The target is a DNA-binding transcriptional regulator of the ArsR family. The site is a largely helical surface, with adjoining loops, where hydrophobic side chains lie among arginines and acidic residues.

Target sequence: MRDLAHPDVTEIRLEAVLHALADPQRLEIVRCLAVADREVPCSEVDLAVSKSTITHHYRVLREAGVIRQVYRGTAKMNSLRRDDLDALFPGLLDSVIRAACRRRDVGHPA

The binder is a nanobody, numbered sequentially along its chain rather than by an antibody scheme. Its starting sequence is: EVQLQASGGGLVQAGGSLRLSCAASGRTTSMVTMAWFRQAPGKEREFVTAIYTYFGDTSYTDSVKGRFTISRDNAKNTVYLEMNSLKPEDTAVYYCATLQYYIDDLSELDEADVYWGQGTQVTVSS

A model of the two together, with the target as the first chain:
Amino acid sequence: MRDLAHPDVTEIRLEAVLHALADPQRLEIVRCLAVADREVPCSEVDLAVSKSTITHHYRVLREAGVIRQVYRGTAKMNSLRRDDLDALFPGLLDSVIRAACRRRDVGHPA
Amino acid sequence: EVQLQASGGGLVQAGGSLRLSCAASGRTTSMVTMAWFRQAPGKEREFVTAIYTYFGDTSYTDSVKGRFTISRDNAKNTVYLEMNSLKPEDTAVYYCATLQYYIDDLSELDEADVYWGQGTQVTVSS
């Protein structure tokens, strides 16, 4: 499959973005892409789930407009649609990334 | 997993300048914070400066403010330390380091979380 469906900037909905970010695995993908700030192959993001689950998570992020995916040869490359999301929802992505990059608690309840 | 290579150290006279480079490779998606530390002879390793890779925010220890500048290039895998107005007390081995989290407060730093590069010697003669 060479074409990957992405919403146009005008089609990106806040509710879809929030839904896409509301999962620990998808949040980890977003965190890694933010830190890299470049196109990243799926293999560079280590998720402890099945390949079919990984594919599902990337599709949810792509179809919500959070990430852009393109093929480079056989590799599917991922990047954040940072400029689009910053223009549509100022401060949203940055707040999520800042929270995701804080030091994690080691098993203590909140 | 992540590998850090620091370079650019050397001998310089007081008042001089040096530029250190830190090239990163491997698992660079975990490099939330890039930092420089230094260790003078007979002293504990101390924080010098850091940059938060996503936002570009920087932090400096007081003794280097206005003289040292941390930056990163567009590739996001190389970090620089521009050192100006060098003093003999800046003599140390300088270490490039990375963290998987944002460092707001040095008291929250756990050195077990730090990925260290090899050091590069900076010697400032009077």
């Amino acid at each position: 499959m060479r074409d990957l469906a992405h919403p146009d900037v005008t089609e990106i909905r806040l509710e879809a973005v929030l839904h896409a970010l509301a999962d620990p695995q998808r949040l980890e993908i977003v965190r890694c892409l933010a830190v890299a700030d470049r196109e990243v192959p799926c293999s560079e993001v280590d998720l402890a789930v099945s390949k079919s689950t990984i594919t599902h998570h990337y599709r949810v992020l792509r179809e919500a407009g959070v990430i852009r995916q393109v093929y480079r040869g056989t590799a599917k490359m991922n990047s954040l649609r940072r400029d689009d999301l910053d223009a549509l929802f100022p401060g949203l992505l940055d707040s999520v990334i800042r929270a995701a990059c804080r030091r994690r608690d080691v098993g203590h309840p909140a | 997993e992540v590998q850090l290579q620091a370079s650019g150290g050397g001998l310089v006279q007081a008042g001089g300048s040096l530029r250190l480079s830190c090239a990163a490779s491997g698992r660079t998606t975990s490099m939330v914070t890039m930092a420089w530390f230094r260790q003078a002879p007979g002293k504990e390793r101390e924080f010098v400066t850091a940059i938060y890779t996503y936002f570009g925010d920087t932090s400096y220890t007081d003794s280097v403010k206005g003289r040292f500048t941390i930056s990163r290039d567009n590739a996001k895998n190389t970090v620089y330390l521009e050192m100006n107005s060098l003093k003999p007390e800046d003599t140390a081995v300088y270490y490039c380091a990375t963290l998987q989290y944002y460092i707001d407060d040095l008291s929250e730093l756990d050195e077990a979380d730090v990925y260290w590069g090899q050091g590069t010697q900076v010697t400032v003669s009077s």

All structures and changes in binding described here come from computation, not measurement. In the starting model, the binder's CDR1 rests on target Cys32 and Cys101, CDR2 reaches Ala34, Arg82, Asp94, Ile97 and Arg98, and CDR3 runs along Cys101, Arg102 and Arg103. Each step mutates the best design so far, called the reference, and is judged against it.

The first step is Tyr54→Ser/Asp57→Asn/Tyr101→Val. In CDR2, Tyr54 lies against target Ala34 and Ile97 and hydrogen-bonds to Arg82 and Asp94, while Asp57 grazes target Arg98. Tyr101 in CDR3 leans on target Arg103. With these mutations, the binder is predicted to end up binding far worse, and no reliable pose emerges. Removing aromatic rings from both loops probably costs too much contact surface, though their shares cannot be separated.

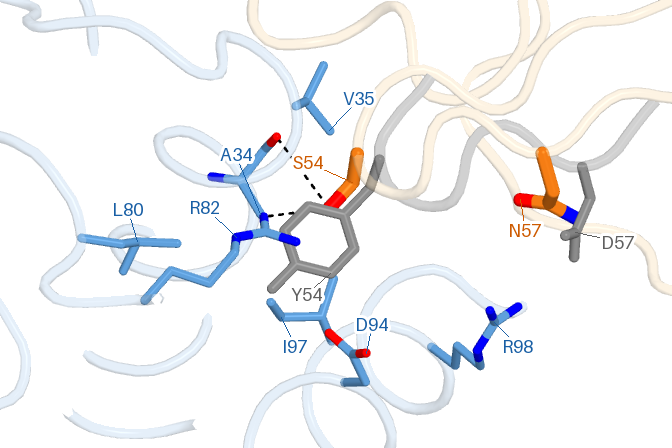
Tyr54→Ser/Asp57→Asn near target Ala34, Arg82, Asp94 and Arg98, with old side chains gray, new ones orange and target residues blue. Throughout, dashed lines are the polar contacts of just the one model drawn; the discussion ignores those that don't recur across predictions.

Step two is Thr29→Val/Val32→Asn/Phe55→Tyr. In CDR1, Thr29 touches target Cys32 and Val32 touches target Cys101, while Phe55 in CDR2 covers target Asp94 and Arg98. In this binder, the combination sharply reduces predicted binding. The model settles on no clear arrangement. A polar amide at 32 or an added hydroxyl at 55 may be costly to bury without a hydrogen-bond partner.

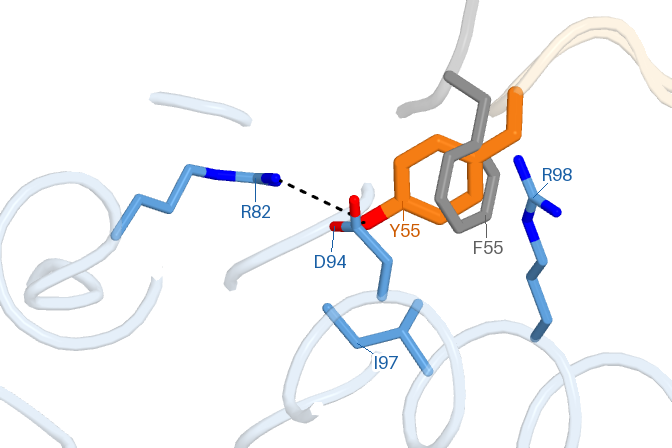
Phe55→Tyr beside target Arg82, Asp94, Ile97 and Arg98.

Step three, Thr28→Ala/Tyr101→Asn, changes a CDR1 residue that brushes target Val35 and Arg38, along with the ring on target Arg103. In simulations of the complex, the variant is predicted to bind far less favorably than the reference. Its placement is uncertain. Since Thr28 makes so little contact, the missing tyrosine is the likelier cause.

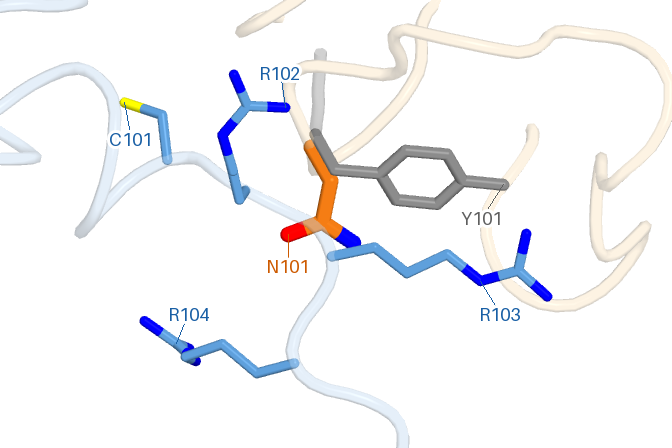
Tyr101→Asn beside target Cys101 through Arg104.

Step four is Thr29→Asn/Asp57→Asn/Glu108→Gln. Thr29 sits on target Cys32, Asp57 just reaches target Arg98, and Glu108 in CDR3 makes a backbone hydrogen bond to target Arg103. This variant is computed to bind comparably to the reference and is not kept. Asn29 stays on Cys32 and adds hydrogen bonds with target Arg31 and the Glu44 backbone, while Asn57 and Gln108 make no lasting contact. Binder Asp104 also gains a salt bridge to target Arg98, so gains and losses may cancel.

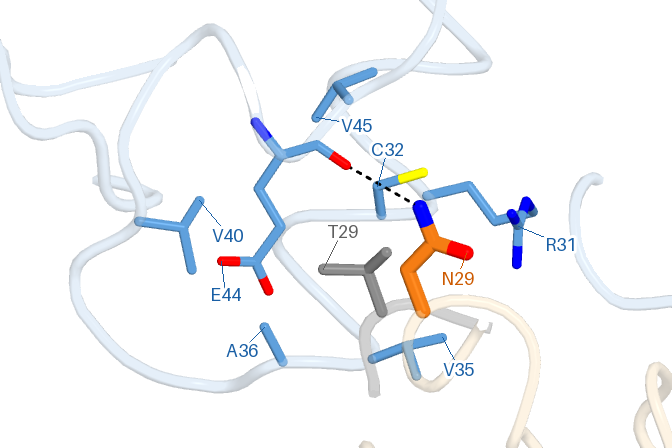
Thr29→Asn among target Arg31, Cys32, Glu44 and Val45.

Step five is Thr29→Leu/Tyr54→Trp/Asp57→Glu. It alters the contact with target Cys32, the ring among target Ala34, Arg82, Asp94 and Ile97, and the acid skimming target Arg98. The binder ends up with better predicted binding and becomes the reference. Leu29 spreads over target Cys32, Ala36, Glu44 and Val45. Trp54 extends to target Leu80 and Leu93, hydrogen-bonds to Asp94 and holds Arg82 through its own backbone. Glu57 forms a salt bridge with target Arg98. Each larger side chain appears to reach something its predecessor could not, so all may contribute.

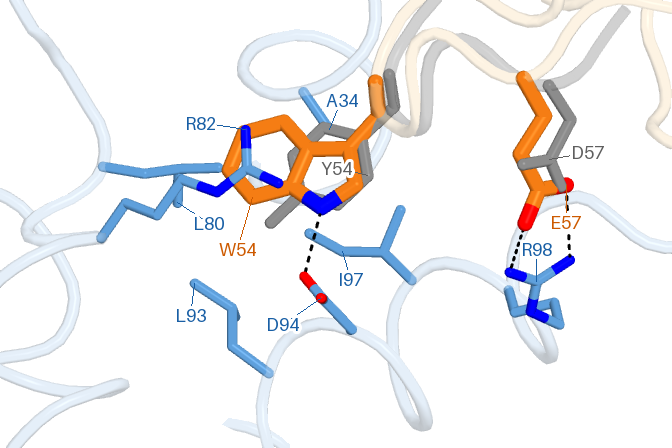
Tyr54→Trp/Asp57→Glu with target Leu80, Arg82, Leu93, Asp94 and Arg98.

Step six is Leu29→Asn/Thr53→Ile/Asp110→Pro. Leu29 covers the patch around target Cys32, Thr53 in CDR2 grazes target Ala34 and Val35, and Asp110 in CDR3 pairs with target Arg103. In this binder, the mutations greatly reduce modelled binding. Asn29 offers only a hydrogen bond to the target's Glu44 backbone, Ile53 hardly meets Val35, and Pro110 cannot keep the salt bridge. Lost hydrophobic packing at 29 is a plausible cause, though the other mutations may share the cost.

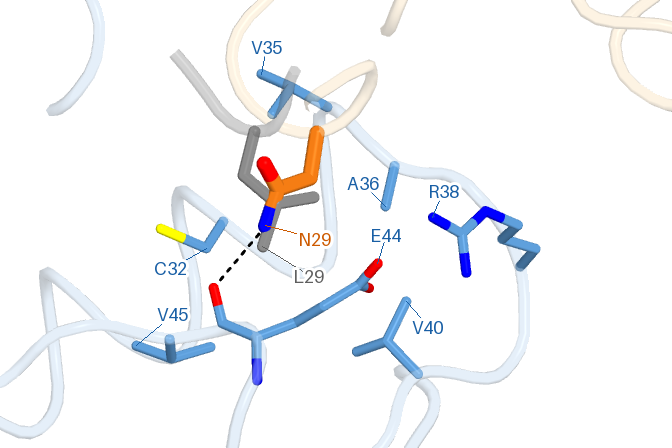
Leu29→Asn among target Cys32, Ala36, Glu44 and Val45.

Step seven is Thr53→Gly/Tyr102→Leu. Thr53 lies at the edge of target Ala34 and Val35. Tyr102 in CDR3 rests on target Arg98 and Cys101, hydrogen-bonding to the former and pairing backbones with the latter. The simulated variant is expected to bind much less favorably than the reference, with no dependable pose. Leucine may be a poor substitute for the flat ring, and glycine may loosen CDR2.

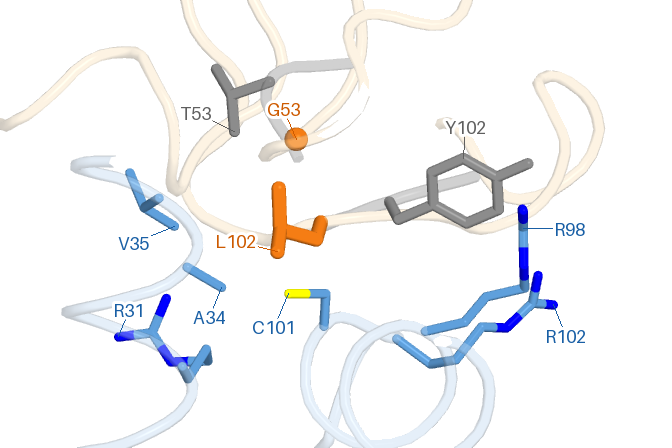
Thr53→Gly/Tyr102→Leu laid onto the reference pose, near target Ala34, Val35, Arg98 and Cys101.

Step eight is Arg27→Ser/Ile103→Tyr. Arg27 in CDR1 forms a salt bridge with target Asp46, whereas Ile103 in CDR3 has no regular partner. Computed binding is comparable to that of the reference, which stays. Ser27 loses the bridge, Tyr103 brushes target Arg103, and binder Asp110 gains packing against that arginine. Either the bridge is worth little, as is common for exposed ion pairs, or the small gains offset it.

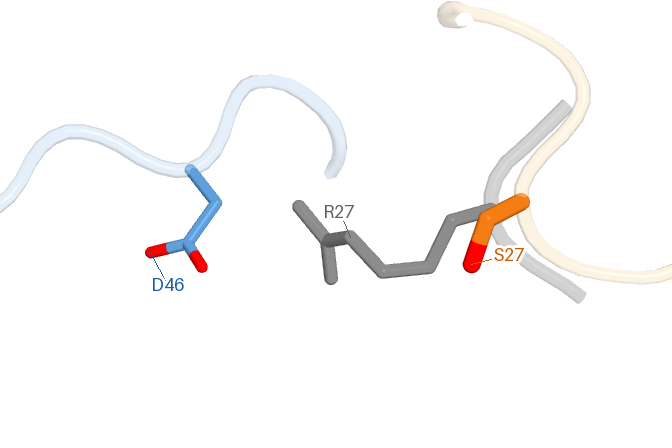
Arg27→Ser opposite target Asp46.

Step nine is Met31→Ile/Tyr101→Ser/Asp113→Ala. Met31 in CDR1 skims target Val35. In CDR3, Tyr101 lies along target Arg102 and Arg103, and Asp113 pairs with the latter. The binder is predicted to end up binding worse. Ile31 remains marginal, Ser101 touches only Arg103, and neither Ala113 nor binder Asp110 now bridges to that arginine. Fresh packing from binder Tyr102 and Ile103 apparently cannot make up for these losses.

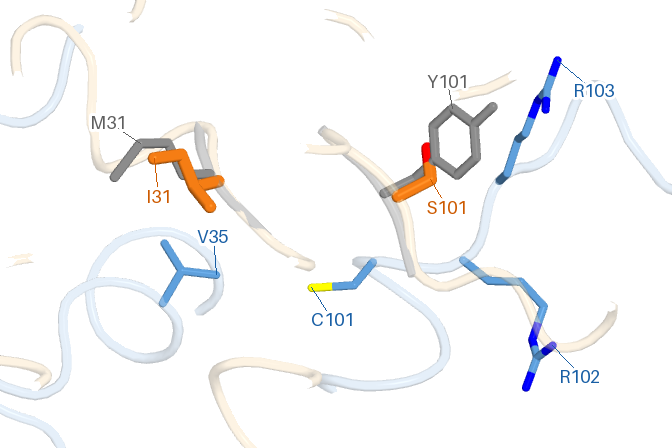
Met31→Ile/Tyr101→Ser with target Val35, Cys101, Arg102 and Arg103.

Step ten, Tyr101→Met/Ile103→Phe, replaces the ring on target Arg102 and Arg103 and a nearby residue without stable contact. In this binder, the pair strongly reduces predicted binding. Met101 and Phe103 both touch target Arg103, but neither covers Arg102. This suggests that an aromatic ring farther along CDR3 cannot stand in for the one at 101.

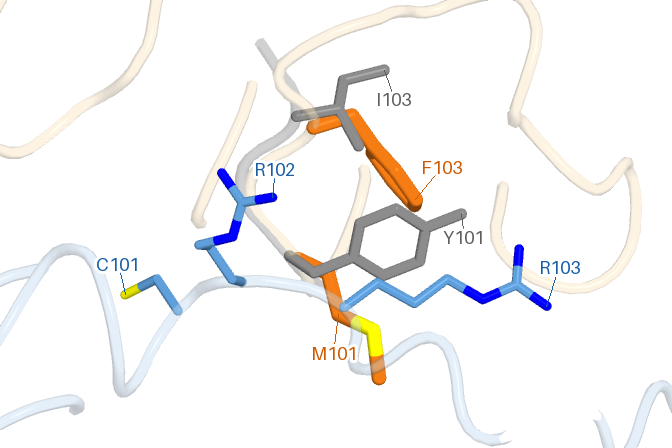
Tyr101→Met/Ile103→Phe beside target Cys101, Arg102 and Arg103.

Step eleven is Tyr101→Arg/Tyr102→Val. Together these tyrosines cover target Arg98, Cys101, Arg102 and Arg103. In simulations, the variant is predicted to bind far less favorably than the reference and finds no well-defined position. Both rings are gone, and the new positive charge probably meets repulsion from the target's arginines.

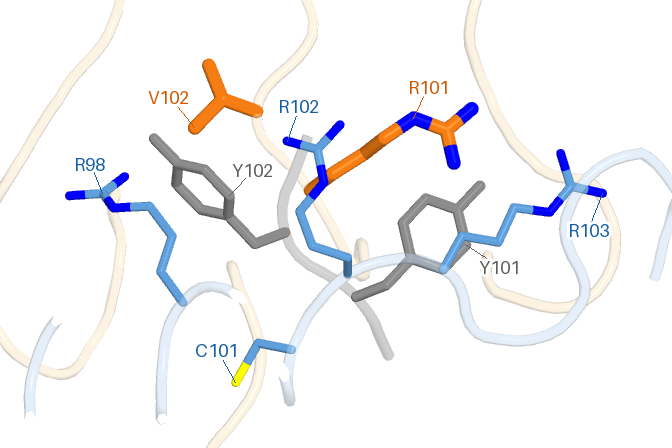
Tyr101→Arg/Tyr102→Val laid onto the reference pose, beside target Arg98, Cys101, Arg102 and Arg103.

Step twelve is Thr33→Ile/Tyr52→Thr, in CDR1 and CDR2, where neither residue keeps contact with the target. This variant is computed to bind more favorably and becomes the reference. The new residues also stay off the target, but contacts shift elsewhere. The Leu29 backbone bonds to target Arg31, and framework Asn74 gains hydrogen bonds with target Asp37 and Arg38. Meanwhile Phe55 leaves target Ile97, Tyr102 loses its hydrogen bond to target Arg98, and Asp110 loses its bridge to target Arg103. The benefit seems indirect, perhaps a change in how the loops are seated.

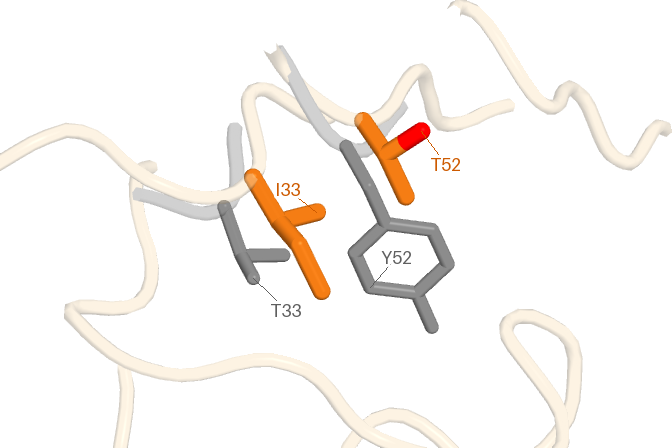
Thr33→Ile/Tyr52→Thr, with no target residue near enough to be drawn.

Step thirteen is Val32→Arg/Thr53→Ile/Tyr101→Lys. Val32 touches target Cys101, Thr53 now rests on target Val35, and Tyr101 lines target Arg102 and Arg103. The binder ends up far worse in predicted binding, and its contacts cannot be assigned reliably. Long cationic side chains probably suit this arginine-rich surface poorly, and isoleucine may crowd position 53.

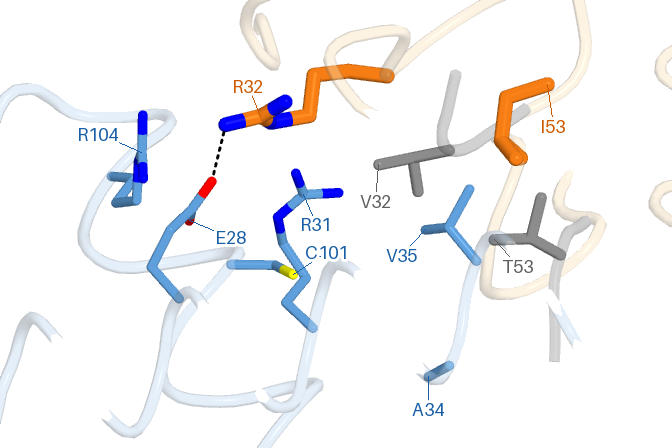
Val32→Arg/Thr53→Ile near target Arg31, Val35, Cys101 and Arg104.

Step fourteen is Ser30→Trp/Val32→Asp/Tyr102→Gly. Ser30 in CDR1 grazes target Arg31 and Val35. Val32 and Tyr102 both meet target Cys101, and the tyrosine also covers target Arg98. In this binder, the mutations severely reduce computed binding, leaving no trustworthy pose. Added bulk at 30, a charge in place of hydrophobic contact at 32 and the missing ring at 102 could each be responsible.

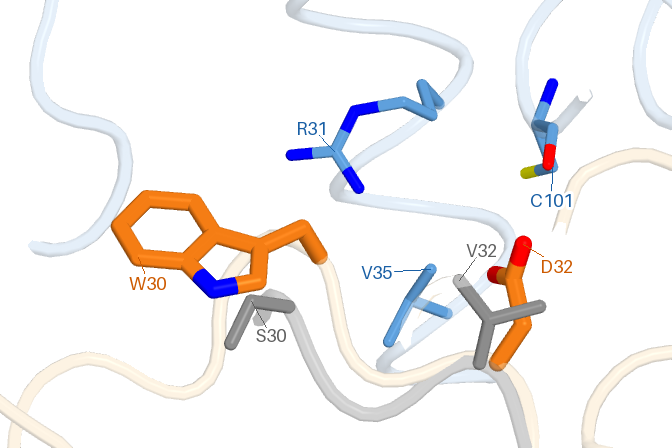
Ser30→Trp/Val32→Asp laid onto the reference pose, near target Arg31, Val35 and Cys101.

Step fifteen is Thr53→Leu/Tyr101→His/Asp113→Glu. Thr53 contacts target Val35, Tyr101 spans target Arg102 and Arg103, and Asp113 pairs with the latter. The simulated variant is expected to bind far less favorably than the reference. His101 and Glu113 preserve their predecessors' contacts, but Leu53 comes off Val35. Leu29 loses target Val45, and framework Arg72 and Asn74 lose hydrogen bonds to the target backbone at Val35 and Asp37. A bulkier residue at 53 may displace this side of the interface.

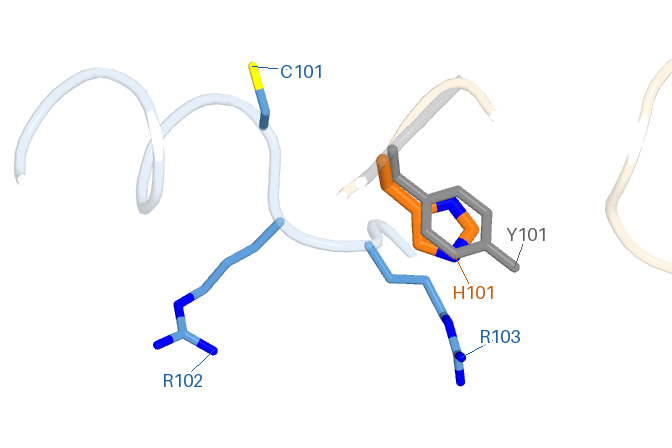
Tyr101→His beside target Cys101, Arg102 and Arg103.

Step sixteen is Met31→Ser/Trp54→Tyr. Met31 lightly touches target Val35, while Trp54 sits among target Ala34, Asp37, Leu80, Arg82, Leu93 and Ile97 and bonds to Asp94. Computationally, the variant compares unfavorably with the reference. Ser31 is as peripheral as the methionine, but Tyr54 gives up target Asp37, Leu80, Leu93 and the Asp94 bond. The contacts point to the larger indole as the better fit for this pocket.

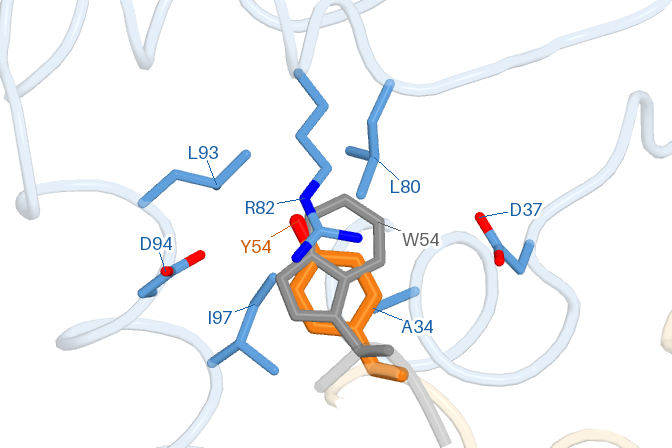
Trp54→Tyr among target Ala34, Leu80, Arg82, Leu93, Asp94 and Ile97.

Step seventeen, Thr53→Ile/Tyr102→Trp, enlarges the residue on target Val35 and the ring on target Arg98 and Cys101. The binder is predicted to end up binding much worse. Both new residues keep those partners, so the direct contacts do not explain the loss. Framework Arg72 gains a salt bridge to target Asp37, but the framework's hydrogen bonds with target Val35, Asp37 and Arg38 disappear. As with Leu53, extra bulk may be shifting the binder.

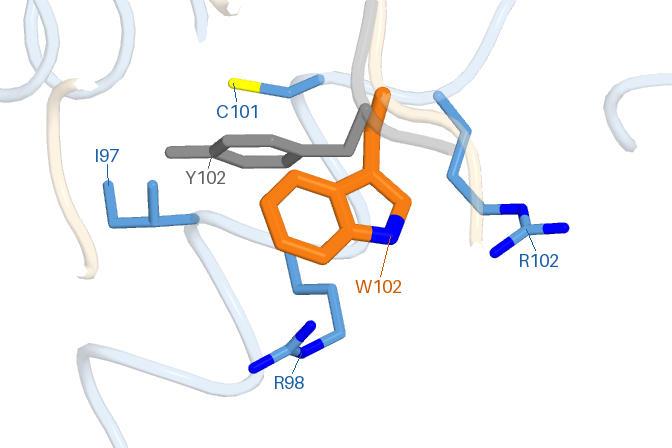
Tyr102→Trp beside target Ile97, Arg98, Cys101 and Arg102.

Step eighteen is Tyr101→Glu/Asp113→Glu. The tyrosine lies on target Arg102 and Arg103, and the aspartate bridges to Arg103. In this binder, the pair greatly reduces expected binding. Glu101 only brushes target Cys101, and Glu113 has no stable partner. Opposite charge alone seems insufficient here, perhaps because these arginines pack more readily against a flat ring.

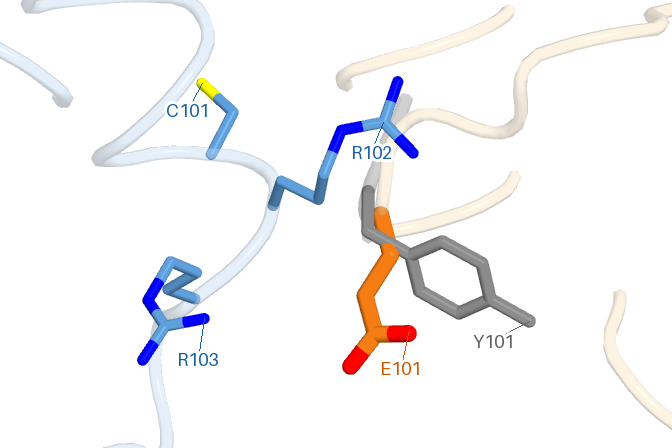
Tyr101→Glu beside target Cys101, Arg102 and Arg103.

Step nineteen is Thr53→Ser/Asp110→Asn/Glu111→Pro. Thr53 rests on target Val35, while neither CDR3 acid holds the target in the reference. In simulations, the variant is predicted to bind more favorably, and its mutations are kept. Ser53 still meets Val35, and Asn110 and Pro111 make no persistent contact, so the contacts leave the gain unexplained. Serine may fit a tight spot more easily, or proline may steady CDR3.

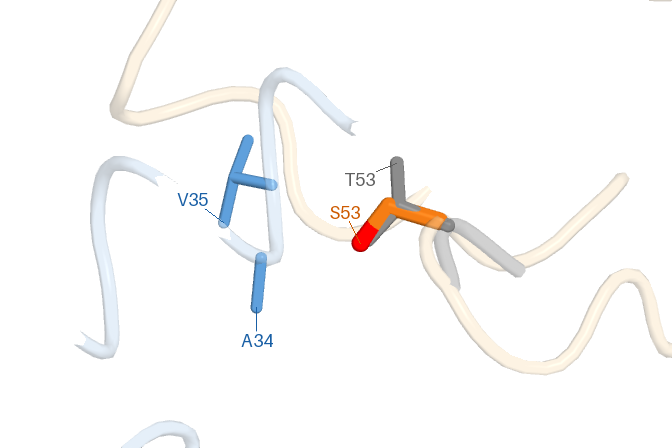
Thr53→Ser beside target Ala34 and Val35.

The best design overall carries Thr29→Leu/Thr33→Ile/Tyr52→Thr/Thr53→Ser/Tyr54→Trp/Asp57→Glu/Asp110→Asn/Glu111→Pro. It is predicted to bind far better than the starting nanobody, with a well-defined interface.

Its sequence is: EVQLQASGGGLVQAGGSLRLSCAASGRTLSMVIMAWFRQAPGKEREFVTAITSWFGETSYTDSVKGRFTISRDNAKNTVYLEMNSLKPEDTAVYYCATLQYYIDDLSELNPADVYWGQGTQVTVSS

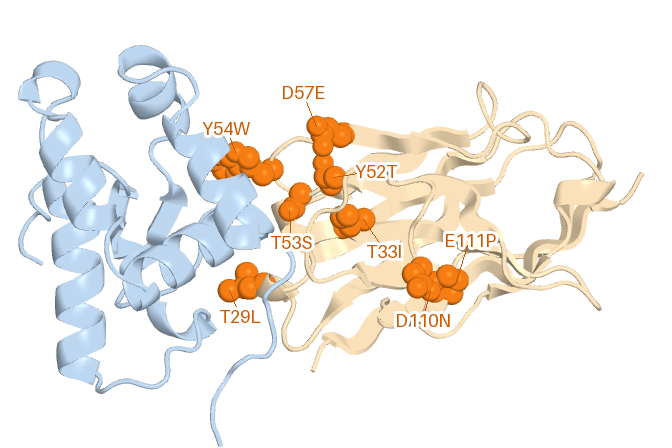
The whole final complex, with the target pale blue, the binder pale orange and side chains that differ from the start as orange spheres.

The predictions favor a binder that fills the target's hydrophobic patches and lays aromatic rings along its arginines. That means leucine at 29 for the patch around target Cys32 and Val45, and tryptophan at 54 to reach target Leu80 and Leu93 while bonding to Asp94. Binder Phe55 and Glu57 meet target Arg98 with a ring and a negative charge, and binder Val32 gives target Cys101 a small nonpolar partner. Tyrosines at 101 and 102 cover the target from Arg98 to Arg103, and every variant replacing either is predicted to bind worse. Position 53 appears to suit serine or threonine, which leave framework Arg72 and Asn74 able to bond with the target around Val35 to Arg38.

The predictions disfavor variants with isoleucine, leucine or glycine at 53, polar or charged residues at 32, a smaller side chain at 54, or either charge at 101. Salt bridges from binder positions 27 and 110 look dispensable, while positions off the interface, such as 33 and 52, are worth exploring. Because every step combines mutations, these preferences are inferred from recurring patterns, and none is established for a single residue alone.